# Mutating a minibinder against a minor tail protein

The target is a minor tail protein: MIDEAVLNAMCTTMVGYFDEVSLHNGEPGAGGASEMPGIARQTPTWAPADNGESTSVVTFAAYFGVSTHIGFWHAGAFVGSRPFVANFETAADLVVALNPYVQERA

The starting binder is: VRERRLSAEALARLAGLRSEAELRAALRRVVGADVDLSDARVSPPSRDSRGRPYRVIRFRDARSGRRRLAVLQVDDADRPLGLERTKTSD

Computed backbone of the complex, before any changes:
């Protein structure tokens, strides 16, 4: 069993690479392609790591459209993405809860 | 500052709801599944990327046991405004 303090340190390091969050309407690839135009990136504030996980909430104001991925950036450089589908047919605030975690492999 | 474990009844009061049953119904609407509140936790207040105050409520999907969360909107005095329909990304 990996000590919780180590998992928390790893999680803290990982979220330290997530300065900005973007929405994408296609495959971002290694370079962060397909960023949705007109949708401002959001800056998360990460909760202190606990039980190997952290949380932040970001809100994309007046969101309208169909995203397929959420992207992460560090110091202006693309870090990675995850599948993330949000289809809003009428403009509304899109509230996204981010829950990155580190866990040991079984 | 750490997340606090709360009983379902205490969590209902924190969320501004009248009962555990009302809380379960509201959470079911947010996550689309039955909820297990036996080990439910709530975060301290924080602010989203737009500066809006919130708390996170953590619980489990009753069928799968998978970790779930919901966002509770609060005002600047930590009074509940309602559970937010949210999309979750891990």
């Amino acid at each position: 069993m990996i000590d919780e303090a180590v998992l928390n340190a790893m999680c803290t390091t990982m979220v330290g690479y997530f300065d900005e969050v973007s929405l994408h309407n296609g495959e971002p690839g290694a370079g962060g392609a397909s960023e949705m135009p007109g949708i401002a990136r959001q800056t998360p504030t990460w909760a202190p790591a606990d039980n190997g996980e952290s949380t932040s909430v970001v809100t994309f104001a007046a969101y309208f459209g169909v995203s397929t991925h959420i992207g992460f950036w560090h110091a202006g450089a693309f870090v990675g993405s995850r599948p993330f589908v949000a289809n809003f047919e009428t403009a509304a605030d899109l509230v996204v809860a981010l829950n990155p975690y580190v866990q040991e492999r079984a | 500052v750490r997340e606090r474990r709360l009983s379902a009844e205490a969590l209902a009061r924190l969320a501004g709801l009248r009962s555990e049953a009302e809380l379960r119904a509201a959470l079911r609407r947010v996550v689309g599944a039955d909820v297990d509140l036996s080990d439910a936790r709530v975060s301290p207040p924080s602010r989203d990327s737009r500066g809006r105050p919130y708390r996170v409520i953590r619980f489990r999907d009753a069928r799968s046991g998978r970790r779930r969360l919901a966002v509770l909107q609060v005002d600047d005095a930590d009074r509940p405004l309602g559970l937010e329909r949210t999309k979750t990304s891990d």

All structures and effects described here are computed, and none is measured in an experiment.

## The binder's terminal loops and neighbouring strands

Step 1. What happens with R2P in the N-terminal loop and R67K in strand 3?

Prediction: The modelled interaction is essentially unchanged, and the starting design remains the running best. Proline gives up Arg2's salt bridge to target Asp50, while lysine, still positive, preserves the bridge to target Glu53.

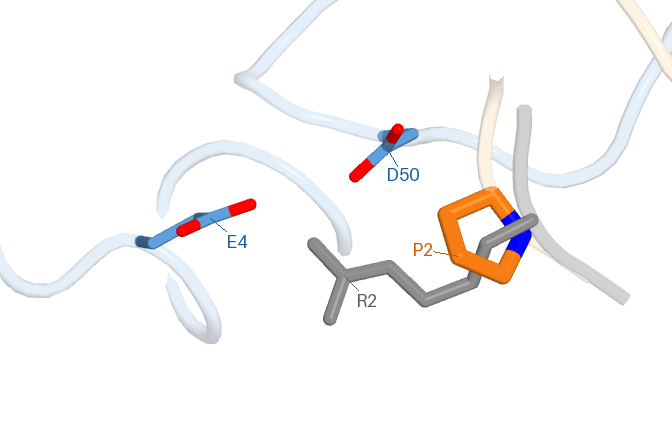
R2P beside target Glu4 and Asp50, with the old side chain gray, the new one orange and target residues blue. Each close-up shows one of several predicted models, with close polar atoms joined by dashes; some don't hold up in repeat predictions, and the text doesn't count them.

Step 2. How do L69F in strand 3 and K87Q in the C-terminal loop fare?

Prediction: The binder is predicted to bind more weakly. Phe69 keeps contact with target Asn99 and adds Ala97. Gln87, however, loses lysine's packing against target Phe84 and Leu94 and its backbone hydrogen bonds to Val95 and Ala97. The loosened loop may be the cost, though either mutation could be responsible.

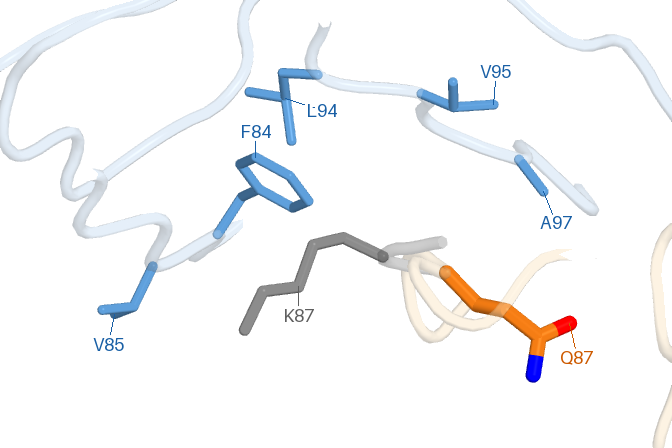
K87Q with target Phe84, Leu94, Val95 and Ala97.

Step 3. What about D48W in strand 1 with S89M near the C terminus?

Prediction: The modelled interaction gets much weaker, and the binder cannot be placed reliably. Binder Asp48 ordinarily touches target Val57 and hydrogen-bonds to Thr59, while Ser89 pairs its backbone with target Ala97 and Asn99. One or both sites may lack room for a bulkier residue.

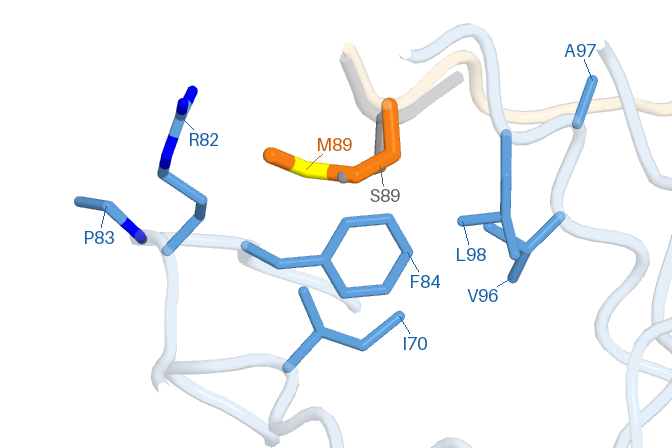
S89M with target Arg82, Phe84 and Ala97.

Step 4. And if D48W comes with E84W in strand 4?

Prediction: Binding is expected to be far weaker, with no dependable bound arrangement. Binder Glu84 previously rests against target Val95. D48W is common to this step and the last, which makes it a suspect without isolating it.

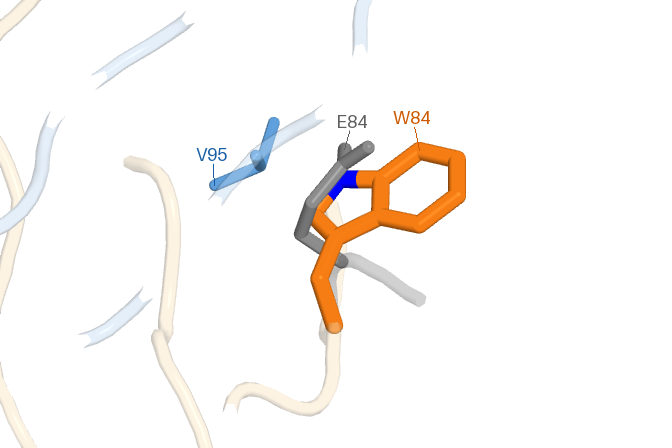
E84W near target Val95, with the variant overlaid on the earlier design's pose.

Step 5. What do S46R in strand 1 and K87Y in the C-terminal loop do?

Prediction: This design is predicted to bind more tightly and becomes the running best. Unlike serine, Arg46 reaches the target, touching Ala47 and hydrogen-bonding to Thr55. Tyr87 keeps lysine's contacts and adds target Ala86 and Phe88, although binder Ser89 lets go. A ring plausibly suits this hydrophobic patch, but the gain could come from either mutation.

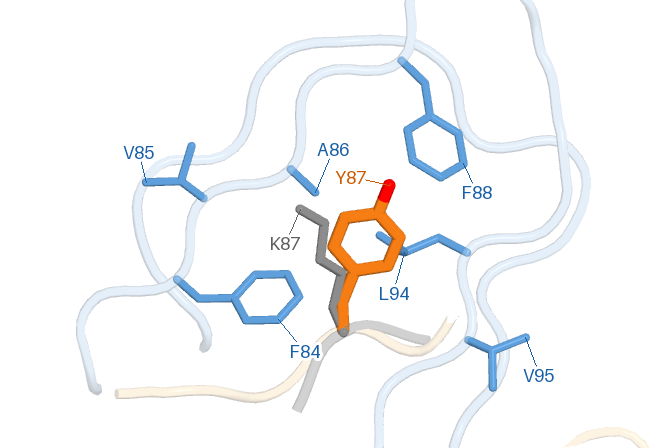
K87Y with target Phe84, Ala86, Phe88 and Leu94.

## The region around binder residue 50 and contacts beyond it

Step 6. What follows from R50W in the loop after strand 1 and Y54D in strand 2?

Prediction: The modelled interaction becomes much weaker, and the binder's position is uncertain. In the running best, Arg50 lies against target Thr59 and Tyr54 against target Val57. Putting a charge beside that valine may be costly, as may the bulky tryptophan.

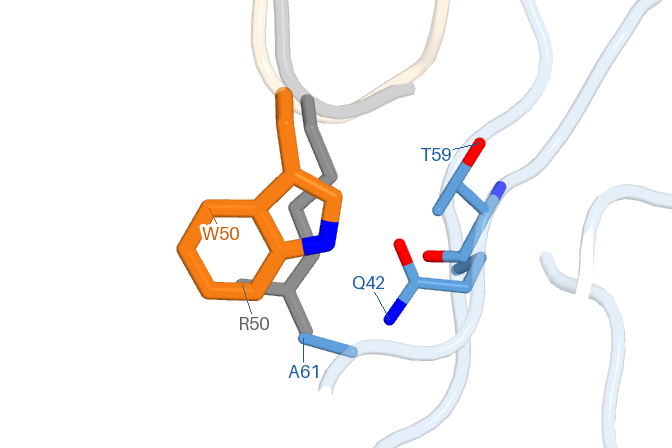
R50W overlaid on the earlier design's pose, with target Gln42, Thr59 and Ala61.

Step 7. What does R50D do by itself?

Prediction: Weaker binding is expected. The binder's new aspartate still touches target Thr59, but it brings a negative charge close to target Asp93. Repulsion is the likely explanation.

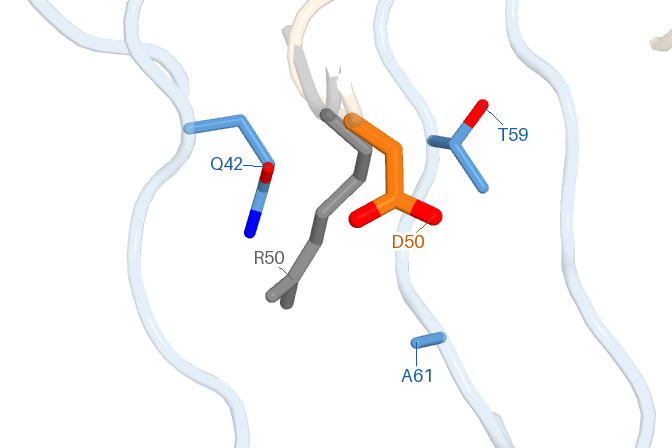
R50D with target Gln42, Thr59 and Ala61.

Step 8. How does the binder respond to E3N near the N terminus and D48Q in strand 1?

Prediction: It is predicted to bind more weakly. Asn3 only grazes target Asp50, where Glu3 has no stable contact. Gln48 trades the hydrogen bond to target Thr59 for one to the backbone of Val57, and binder Ser49 loses its bonds to target Gln42 and Val57. The longer side chain may displace this loop.

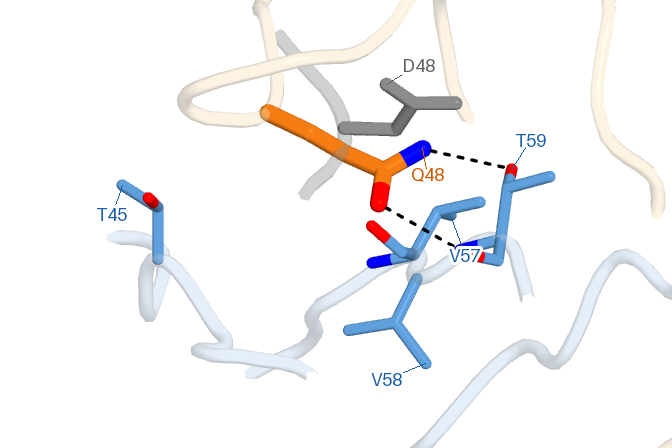
D48Q with target Val57, Val58 and Thr59.

Step 9. What if the terminal loops receive R2S and Y87Q?

Prediction: Modelled binding stays about level, and the running best stands. Ser2 loses the salt bridge to target Asp50. Gln87 retains only the contact with target Phe84 and the backbone bond to Ala97, while binder Arg52 gains a hydrogen bond to target Thr59. Tyrosine's broader packing thus seems dispensable here.

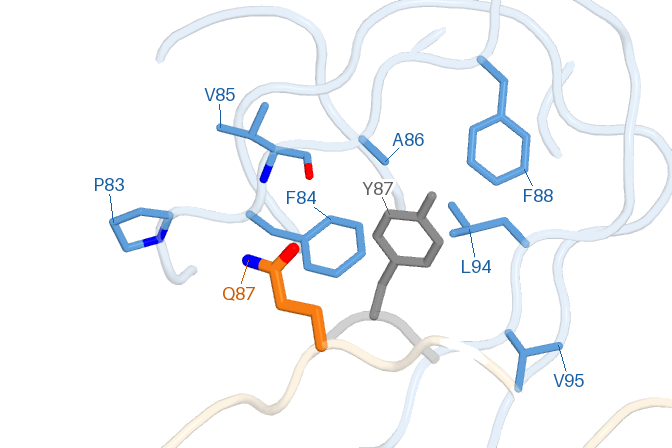
Y87Q with target Phe84, Ala86, Phe88 and Leu94.

Step 10. What comes of D48M in strand 1 with R67Y in strand 3?

Prediction: Much weaker binding is predicted, without a trustworthy placement. Methionine cannot reproduce Asp48's hydrogen bond to target Thr59, and tyrosine lacks the charge for Arg67's salt bridge to target Glu53. Either loss could matter.

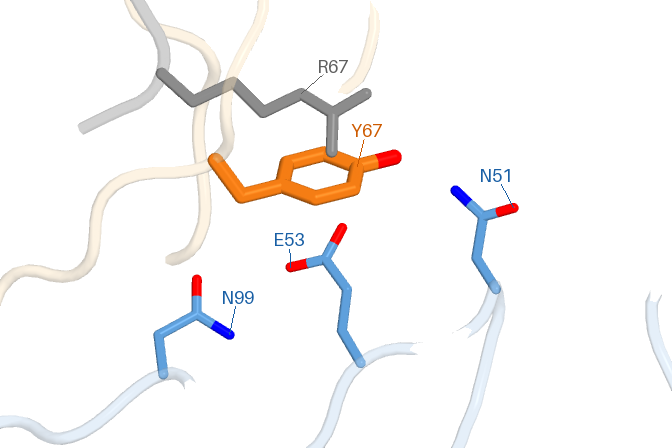
R67Y with target Asn51, Glu53 and Asn99.

Step 11. How do the loop mutations S49T and Y87L turn out?

Prediction: The modelled interaction gets far weaker. Leu87 preserves most of tyrosine's contacts, missing only target Phe88. Thr49 loses serine's hydrogen bonds to target Gln42, Val57 and Thr59, and binder Asp48 loses its own to Thr59. Threonine's extra methyl group may not fit this snug site, though it is not tested alone.

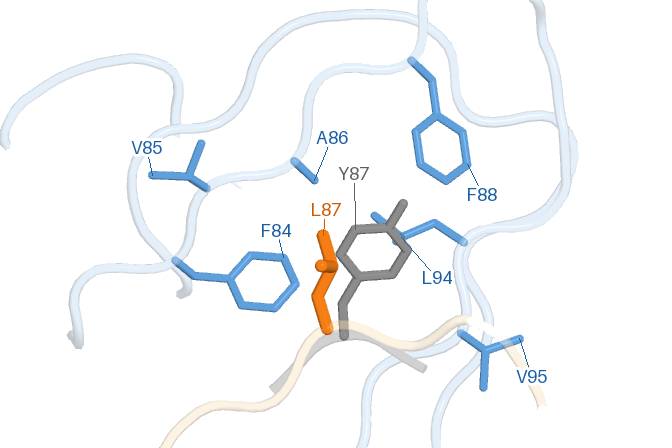
Y87L with target Phe84, Ala86, Phe88 and Leu94.

## Strands 2 to 4 and the flanking loops

Step 12. What is the effect of R52E in strand 2 and T86I in the C-terminal loop?

Prediction: The pair makes the modelled interaction weaker. Reversing the charge at binder position 52 removes the salt bridge to target Asp93, and Ile86 only brushes target Ala97, which threonine rests against. Both losses may contribute.

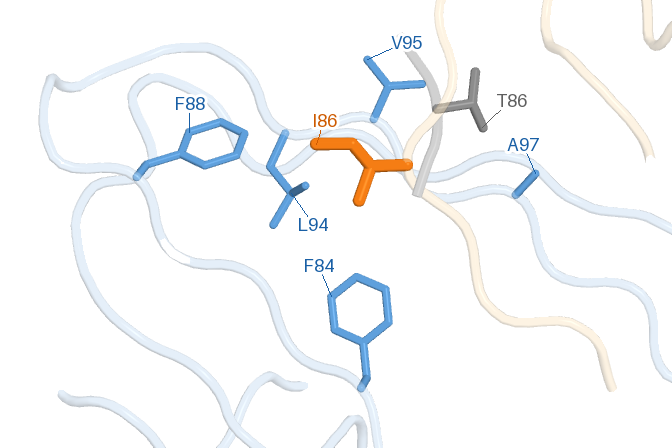
T86I with target Leu94, Val95 and Ala97.

Step 13. Where do R85E and Y87F, both in the C-terminal loop, lead?

Prediction: Computed binding hardly changes, and neither mutation is kept. Binder residue 85 merely skims target Val95 with either charge. Phe87 reproduces tyrosine's contacts, suggesting that the hydroxyl adds little.

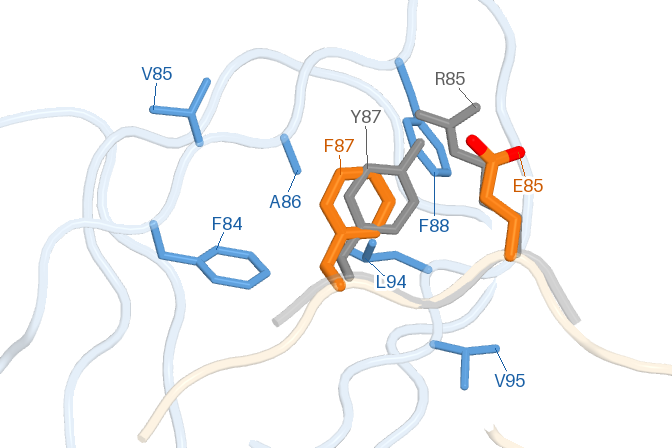
Y87F and R85E with target Phe84, Phe88, Leu94 and Val95.

Step 14. What does F59L in strand 2 do alone?

Prediction: The modelled interaction gets stronger, and F59L joins the running best. Neither side chain contacts the target steadily, so direct contacts do not explain the gain. Elsewhere, binder Arg67 picks up target Tyr101 and Gln103, Leu69 reaches target Ala97, and Arg58 loses a hydrogen bond to target Asn99. The smaller leucine may let the strands settle differently.

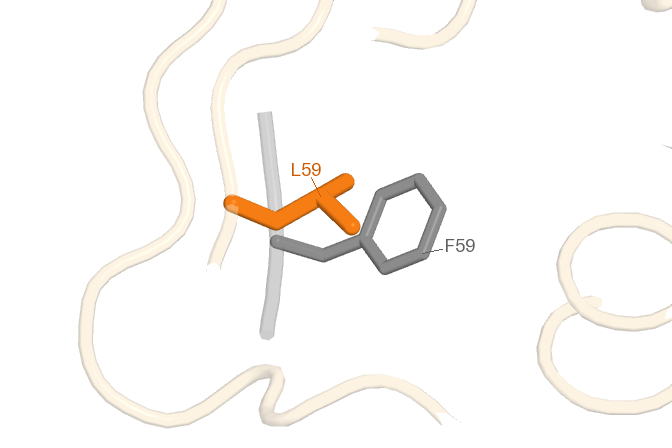
F59L, with no target residue near enough to be drawn.

Step 15. What about E3D in the N-terminal loop with Q73R in strand 3?

Prediction: Tighter binding is predicted, and both mutations are carried forward. Asp3, like the glutamate it replaces, sits near the negative target Asp50, and Arg73 just reaches target Val95, which glutamine does not. Binder Arg58 gains a salt bridge to target Asp50, so the benefit may be indirect.

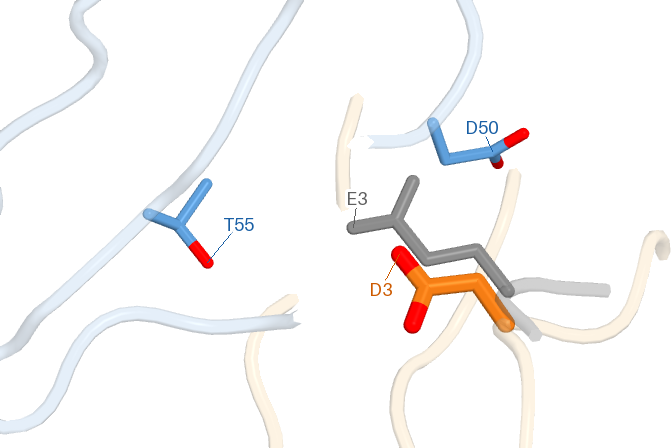
E3D with target Asp50 and Thr55.

Step 16. How does E84M in strand 4 fare?

Prediction: The binder is predicted to bind far more weakly, and the mutation is dropped. Methionine touches target Val95 as glutamate does, so that contact offers no explanation. Further away, binder Asp48 loses target Val57 and Thr59, and Ser49 loses its hydrogen bond to target Gln42, hinting at a wider shift.

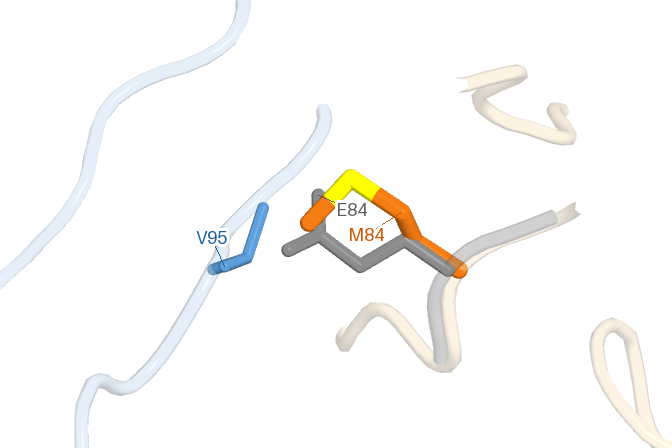
E84M beside target Val95.

## The whole interface

The best design overall comes from step 15 and carries E3D, S46R, F59L, Q73R and K87Y. Its interface is modelled with confidence, and it is predicted to bind much more tightly than the starting binder.

Its sequence is: VRDRRLSAEALARLAGLRSEAELRAALRRVVGADVDLSDARVSPPRRDSRGRPYRVIRLRDARSGRRRLAVLRVDDADRPLGLERTYTSD

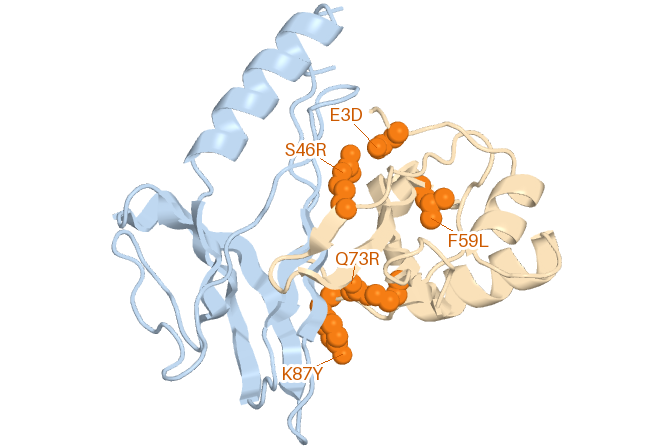
The final complex, with the target pale blue, the binder pale orange and side chains that differ from the start as orange spheres.

What does this target want from a binder?

The predictions favor small polar residues, Asp48 and Ser49, hydrogen-bonding to target Gln42 and the strand from Val57 to Thr59, with binder Tyr54 covering target Val57. They also favor positive side chains facing the target's acids: binder Arg52 and Arg50 toward Asp93, Arg58 toward Asp50 and Glu53, and Arg67 toward Glu53.

Binder position 87 pairs its backbone with target Val95 and Ala97. Tyrosine or phenylalanine there covers the neighbouring hydrophobic patch, although glutamine is tolerated in one combination. Leucine is favored at binder position 59, while Arg46, Asp3 and Arg73 are supported only as members of pairs.

The predictions argue against acids near target Asp93 and against replacing binder Glu84 with methionine. Larger side chains at binder positions 48 and 49 also look best avoided: though always paired with another mutation, every one tried comes with weaker predicted binding.